The residue to watch on this target is a glutamate. It lies in a strand between two valines and a phenylalanine, so it offers a negative charge in mostly nonpolar company. The target is the large ribosomal subunit protein bL21, part of the ribosome, and the binder is a nanobody. All structures and outcomes here are computed; none is measured.

Target sequence: MYVIVEINGQQFKAEQGKKLFVHHIQNAESGAVVEFDKVLLVDNNGEVTVGVPTVEGAKVVCEVLSPLVKGDKVLVFHKKRRKGYRKLNGHRQQFTEVSIKEVIA

Starting nanobody sequence: QVQLVESVGGLVQPGDSLRLSCAASGPDFNRYAFAWFRQVPGKEREFVSHIYSPTSTYYADSVEGRFTISRDSAKRTVYLQMNTLAPEDTAAYYCAAAKKGITLIGDEASYDSWGQGTLVTVSS

Numbers run sequentially along each chain, not by an antibody scheme. The glutamate is the target's Glu35. In the starting model, the binder's His50 hydrogen-bonds to it and packs against it, while Thr103 pairs with it backbone to backbone. Nearby, the binder's Ile102 packs on the target's Ile7 and Phe36, and Ile105 pairs with the target's Val33. Each mutant below is compared with the working design, the best so far.

## Mutant 1: binder positions 103 and 104

Q: What happens with valine in place of Thr103 and serine in place of Leu104? Both sit in CDR3. Thr103 makes the backbone pairing with the target's Glu35, and Leu104 packs on the target's Asn27 and Ala28.

A: This mutant is strongly disfavored by the calculation, and the working design stays as it is. The model finds no reliable placement for either new residue, so no contacts can be read. Serine is smaller and more polar than leucine, which may suit the patch at Ala28 poorly, but the two replacements are not separated.

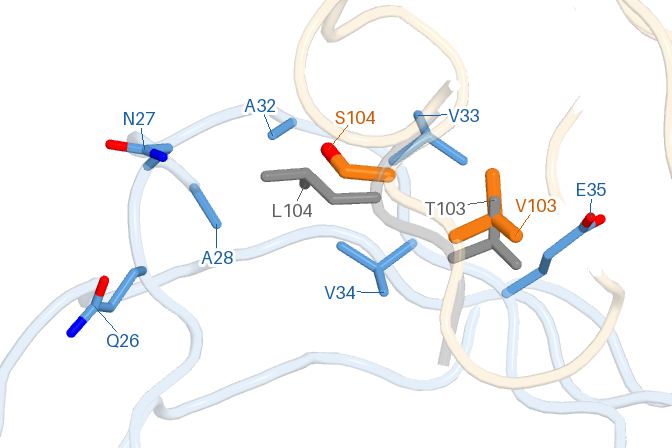
Valine in place of Thr103 and serine in place of Leu104, near the target's Asn27, Ala28 and Glu35; old side chains are gray, new ones orange and target residues blue. Here and below, any dashes link polar atoms that lie close in one sampled model; the text goes by what most predictions agree on, which may be fewer bonds.

## Mutant 2: binder positions 31 and 103

Q: What do leucine in place of Arg31 and serine in place of Thr103 do? Arg31, in CDR1, hydrogen-bonds to the target's Thr54. Thr103 holds the backbone pairing with the target's Glu35.

A: The calculation strongly disfavors the pair, and neither is kept. Ser103 preserves the backbone pairing, while Leu31 packs on the target's Glu56. Elsewhere, the binder's Ser56 loses its hydrogen bond to the target's Lys59, and Asp107 loses its contacts with the target's Asn27. A likely factor is that leucine puts a nonpolar side chain beside an acid where arginine offers positive charge.

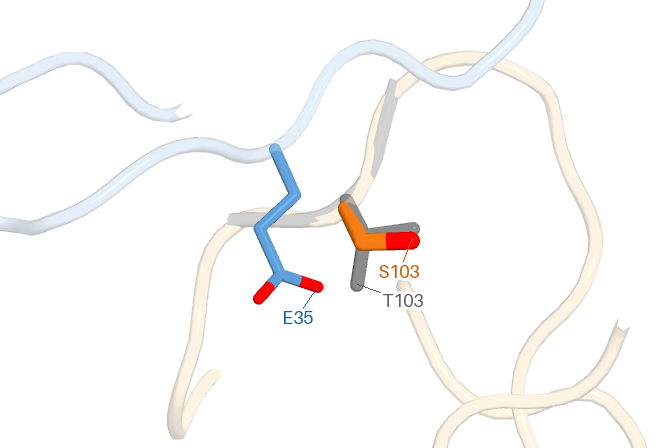
Serine in place of Thr103, beside the target's Glu35.

## Mutant 3: binder positions 30 and 58

Q: How does the surface take glycine in place of Asn30 and asparagine in place of Tyr58? Asn30, in CDR1, only grazes the target's Glu56. Tyr58, in CDR2, packs on the target's Val33.

A: Strongly disfavored by the calculation, this mutant is set aside. Gly30 has no lasting contact, and Asn58 makes only marginal ones with the target's Val33 and Glu35. The binder's Tyr52 gains a hydrogen bond to the backbone of the target's Gly57, but Ser56 loses its bond to Lys59 and Asp107 its packing on Asn27. The loss of an aromatic ring at position 58 may matter, though glycine changes at the same time.

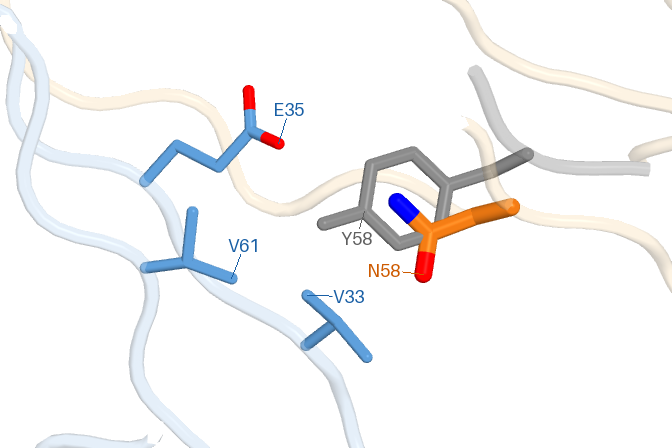
Asparagine in place of Tyr58, near the target's Val33, Glu35 and Val61.

## Mutant 4: binder position 104

Q: What if a charge enters the CDR3 tip, with glutamate in place of Leu104? The leucine packs on the target's Asn27 and Ala28.

A: Taken alone, this replacement is strongly disfavored by the calculation, and Leu104 remains. Glu104 has no trustworthy placement in the model. The probable reason is charge: an acid gains little from a patch where leucine makes nonpolar contact.

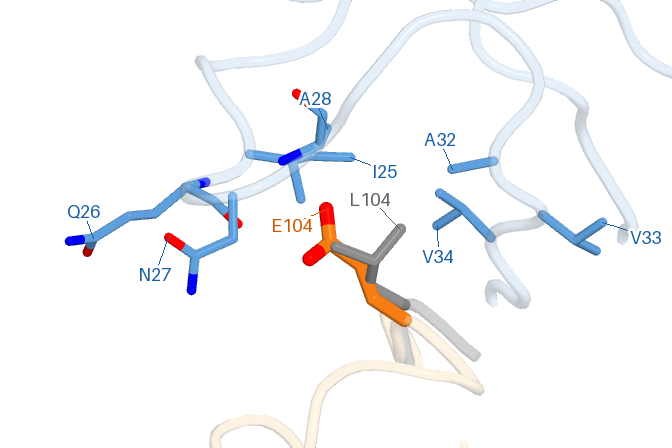
Glutamate in place of Leu104, laid onto the earlier design's pose, near the target's Ile25, Asn27 and Ala28.

## Mutant 5: binder positions 103 and 105

Q: What follows from isoleucine in place of Thr103 and valine in place of Ile105? Thr103 pairs through its backbone with the target's Glu35. Ile105 does the same with the target's Val33 and also packs on Val33 and Glu35.

A: The calculation favors this mutant, so Ile103 and Val105 both enter the working design. The new residues keep both backbone pairings, and Val105 keeps its packing. Around them, the binder's Tyr52 now packs on the target's Ile104 and hydrogen-bonds to the backbone of Gly57, while Ile102 reaches Ile25. Ser56 loses its bond to Lys59, and Asp107 its contacts with Asn27. The added nonpolar packing may outweigh those polar losses, but credit cannot be split between the two replacements.

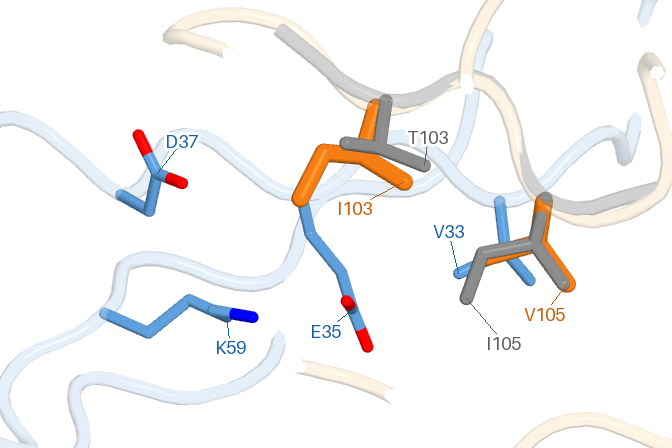
Isoleucine in place of Thr103 and valine in place of Ile105, near the target's Val33, Glu35 and Lys59.

## Mutant 6: binder positions 103 and 104

Q: Can this stretch of CDR3 take large rings, with tryptophan in place of Ile103 and phenylalanine in place of Leu104? Ile103 carries the backbone pairing with the target's Glu35, and Leu104 packs on the target's Asn27 and Ala28.

A: Two rings side by side are strongly disfavored by the calculation, and the aliphatic pair stays. Neither ring is placed reliably. Bulk is the plausible problem, though the model cannot say which ring causes it.

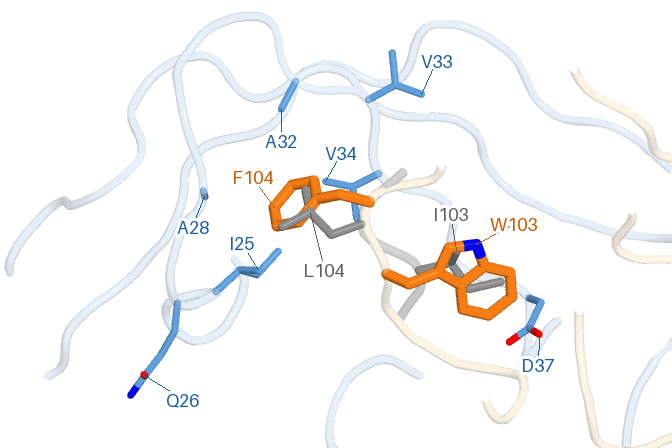
Tryptophan in place of Ile103 and phenylalanine in place of Leu104, near the target's Ile25, Ala28 and Val34.

## Mutant 7: binder position 55

Q: Does a position at the margin matter? Here isoleucine takes the place of Thr55, a CDR2 residue that makes only slight contact with the target's Glu102.

A: It does in the model: the replacement is strongly disfavored by the calculation, and Thr55 stays. Ile55 has no steady contact. The binder's Arg31 loses its hydrogen bond to the target's Thr54, and Tyr52 its packing on Gly57 and Ile104. Isoleucine is greasy and cannot hydrogen-bond through its side chain, a poor match for a nearby acid.

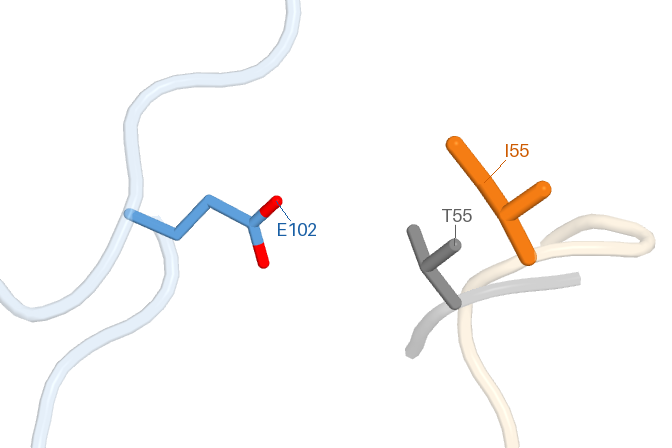
Isoleucine in place of Thr55, beside the target's Glu102.

## Mutant 8: binder position 58

Q: What does histidine do in place of Tyr58, which packs on the target's Val33?

A: This single replacement is favored by the calculation, and His58 joins the working design. Its own contact with Val33 is slight. The binder's Tyr52, however, now packs on the target's Glu35 and Val61, giving up Gly57, and Ser53 packs on Ile104. His50 stops packing on Glu35. Histidine is smaller than tyrosine, which may leave its neighbors room to settle differently.

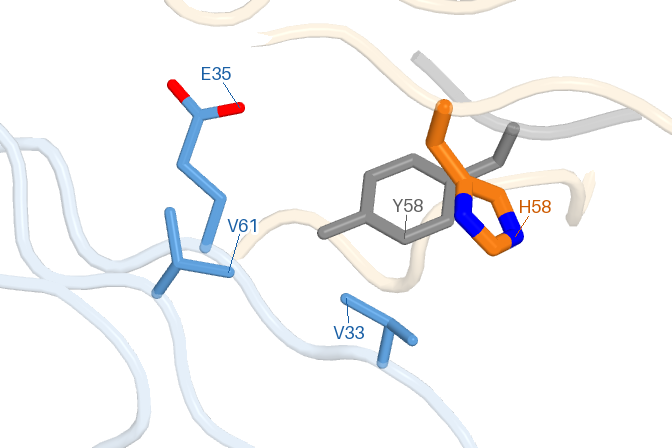
Histidine in place of Tyr58, near the target's Val33, Glu35 and Val61.

## Mutant 9: binder positions 52 and 54

Q: How do serine in place of Tyr52 and valine in place of Pro54 fare together? Tyr52 packs on the target's Glu35, Val61 and Ile104. Pro54, also in CDR2, has no steady contact.

A: They are disfavored by the calculation, if less severely than some mutants, and both old residues stay. Ser52 packs on the target's Lys59, and Val54 on Gly57, Lys59 and Ile104. The binder's His50 and Val105 also pack on Glu35, and Asp107 regains its bond to Asn27. Against this, Arg31 loses Glu56, Ser53 loses Ile104, and Ser56 loses a hydrogen bond to Glu102. These mixed contacts do not show which replacement is at fault.

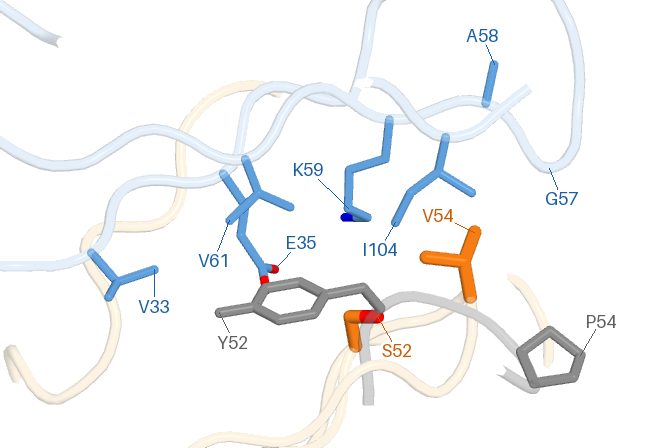
Serine in place of Tyr52 and valine in place of Pro54, near the target's Glu35, Gly57, Lys59 and Ile104.

## Mutant 10: binder positions 100 and 104

Q: Are like-for-like changes safe? Arginine takes the place of Lys100, whose backbone hydrogen-bonds to the target's Asp37, and isoleucine that of Leu104, which packs on the target's Asn27 and Ala28.

A: Not as a pair: the mutant is strongly disfavored by the calculation, and neither is kept. Ile104 holds its old contacts and adds the target's Ile25. Arg100 merely grazes Asp37, without the backbone bond. Since the charge is unchanged, arginine's greater size may be what hurts, but this mutant alone cannot settle it.

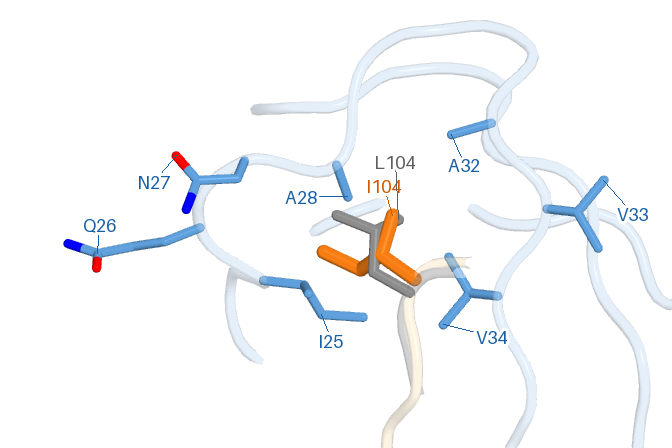
Isoleucine in place of Leu104, near the target's Ile25, Asn27 and Ala28.

## Mutant 11: binder positions 56 and 107

Q: What if two polar residues turn nonpolar, with valine in place of Ser56 and leucine in place of Asp107? Ser56 hydrogen-bonds to the target's Glu102, and Asp107 just brushes the target's Asn27.

A: Disfavored by the calculation, the pair is dropped. The whole binder shifts. Val56 packs on Glu102, and Leu107 touches nothing steadily. The binder's Ser53 and Thr55 pick up hydrogen bonds to Glu102 and Tyr52 gains one to Glu35, but His50 loses its own bond to Glu35. Valine's side chain cannot hydrogen-bond to the acid, a plausible part of the cost.

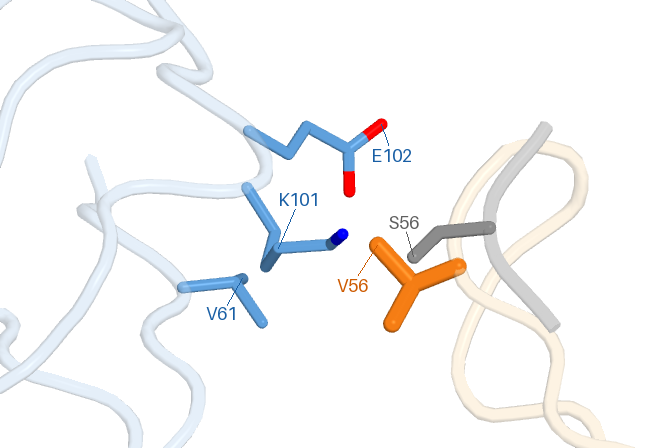
Valine in place of Ser56, with the old binder laid onto the new pose, near the target's Val61 and Glu102.

## Mutant 12: binder position 104

Q: What does isoleucine do in place of Leu104 on its own, where the leucine packs on the target's Asn27 and Ala28?

A: Here the mutant is neither favored nor disfavored by the calculation, and the working design keeps leucine. Ile104 retains both contacts and adds the target's Ile25. The two side chains are equal in size and both nonpolar, which fits a draw. It also suggests that arginine at position 100 accounts for the trouble in mutant 10.

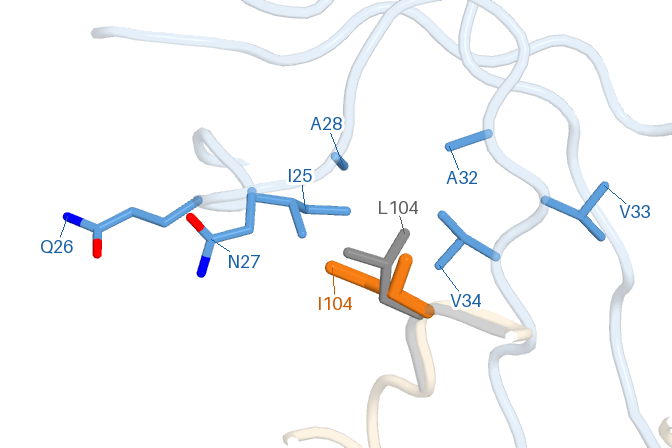
Isoleucine in place of Leu104 alone, near the target's Ile25, Asn27 and Ala28.

## Mutant 13: binder positions 33 and 103

Q: What do valine in place of Ala33 and valine in place of Ile103 bring? Ala33, in CDR1, lightly touches the target's Glu35 and Lys59. Ile103 pairs through its backbone with Glu35 and packs on it.

A: The two valines are strongly disfavored by the calculation, and neither is carried on. Val103 keeps the backbone pairing but not the packing, and Val33 only skims Glu35. The binder's His58 now packs on the target's Val33, while Arg31 loses Glu56 and Tyr52 moves from Glu35 and Val61 to Lys59. Valine is shorter than isoleucine, which may explain the lost packing; the share due to position 33 is unknown.

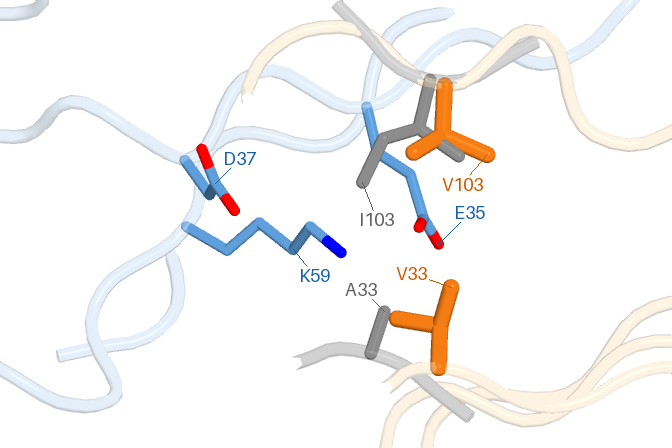
Valine in place of Ala33 and valine in place of Ile103, near the target's Glu35 and Lys59.

## Mutant 14: binder positions 52 and 104

Q: What happens when serine takes the place of Tyr52, this time with Pro54 untouched, and isoleucine that of Leu104? Tyr52 packs on the target's Glu35, Val61 and Ile104; Leu104 packs on Asn27 and Ala28.

A: The combination is favored by the calculation, and Ser52 and Ile104 both enter the working design. Ser52 hydrogen-bonds to Glu35, and its backbone bonds to Lys59, as does the backbone of the binder's Tyr32. Ile104 again adds Ile25. One blemish appears: the binder's Arg71 lies near Lys59, positive beside positive. As isoleucine alone changes little, the gain points to serine, small and polar beside an acid, or to the pairing.

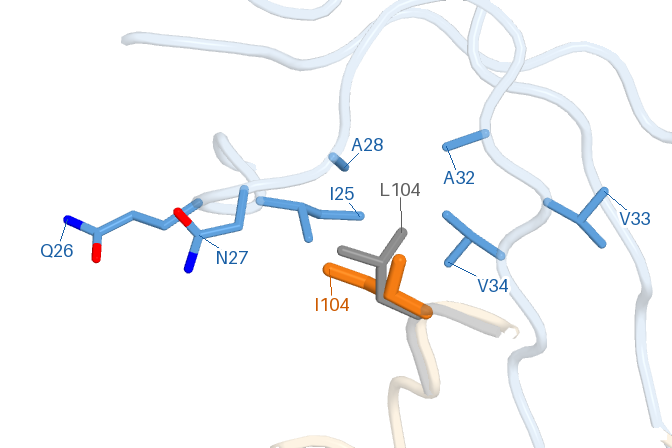
Isoleucine in place of Leu104, near the target's Ile25, Asn27 and Ala28.

## Mutant 15: binder positions 101 and 104

Q: Can acids work here, with glutamate in place of Gly101 and glutamate in place of Ile104? Gly101 bonds through its backbone to the target's Asp37. Ile104 packs on the target's Ile25, Asn27 and Ala28.

A: Even with a new salt bridge, the mutant is strongly disfavored by the calculation and goes no further. Glu101 keeps a backbone pairing with Asp37 and forms that bridge with the target's Lys38. Glu104 still packs on Ile25 and Ala28, but the binder's Asn30 loses Glu56 and Arg31 its bond to Thr54. A charge against nonpolar Ile25 and Ala28 is the likely burden, in keeping with mutant 4.

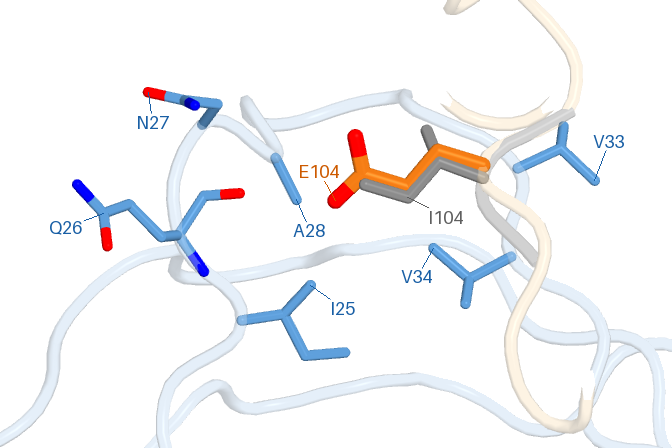
Glutamate in place of Ile104, near the target's Ile25, Asn27 and Ala28.

## Mutant 16: binder positions 52 and 104

Q: What of aspartate in place of Ser52 and methionine in place of Ile104? Ser52 hydrogen-bonds to the target's Glu35 and, through its backbone, to Lys59. Ile104 packs on the target's Ile25, Asn27 and Ala28.

A: Strongly disfavored by the calculation, neither replacement is kept. Asp52 forms a salt bridge with Lys59 but sits near Glu35, negative beside negative. Met104 keeps Ile25 and Ala28, trading Asn27 for Val34. The binder's Asn30 loses its bond to Glu56, and Tyr32 its backbone bond to Lys59. Repulsion from Glu35 may contribute, although methionine's part is not isolated.

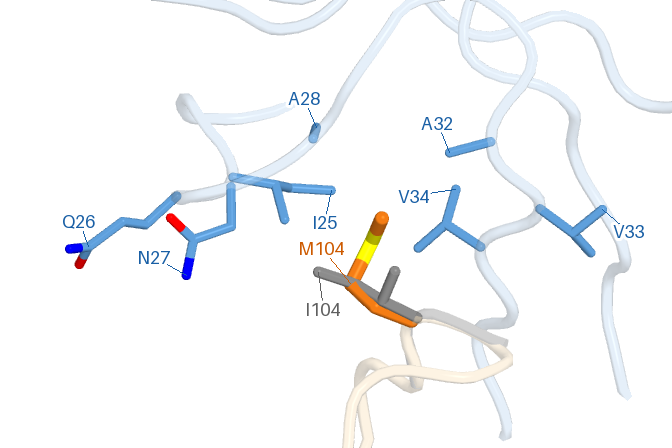
Methionine in place of Ile104, near the target's Ile25, Asn27, Ala28 and Val34.

## The best design

The overall best is the working design from mutant 14, strongly favored over the start by the calculation. It carries Ser52, His58, Ile103, Ile104 and Val105.

Final nanobody sequence: QVQLVESVGGLVQPGDSLRLSCAASGPDFNRYAFAWFRQVPGKEREFVSHISSPTSTHYADSVEGRFTISRDSAKRTVYLQMNTLAPEDTAAYYCAAAKKGIIIVGDEASYDSWGQGTLVTVSS

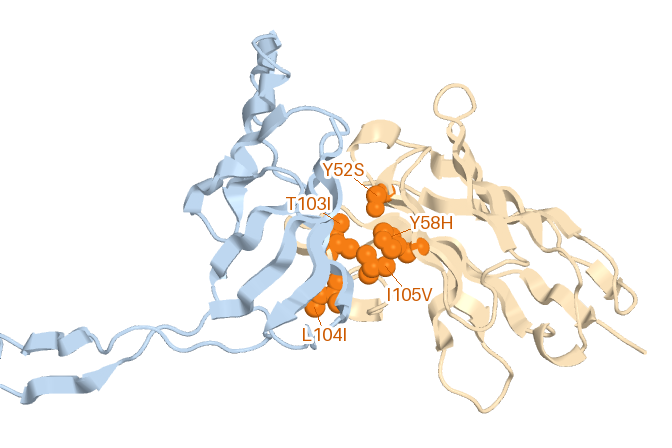
The whole final complex, with the target pale blue, the binder pale orange and the side chains that differ from the start shown as orange spheres.

## What this target wants from a binder

The predictions favor a CDR3 that runs along the target's strand, its backbone pairing with Val33, Glu35 and Asp37. Position 104 needs a mid-sized aliphatic side chain: leucine and isoleucine are nearly interchangeable, and glutamate fails even alone. Serine, phenylalanine and methionine also appear only in disfavored mutants, but always with a partner. Isoleucine at 103 and valine at 105 are favored together, and Ile102 fills the nonpolar patch of Ile7, Ile25 and Phe36. Lys100 is best left alone.

Around Glu35, the predictions favor small or neutral polar partners: His50, and probably Ser52, with Pro54 kept. Avoid an acid there, even one that can reach Lys59. Histidine at 58 is the clearest single gain. At the rim, keep Thr55, whose loss to isoleucine is costly by itself, and preferably Ser56 near Glu102, Arg31 by Thr54 and Glu56, and Asn30 by Glu56; evidence for these last three comes only from paired replacements. Above all, a new salt bridge does not guarantee a better prediction if the surrounding contacts suffer.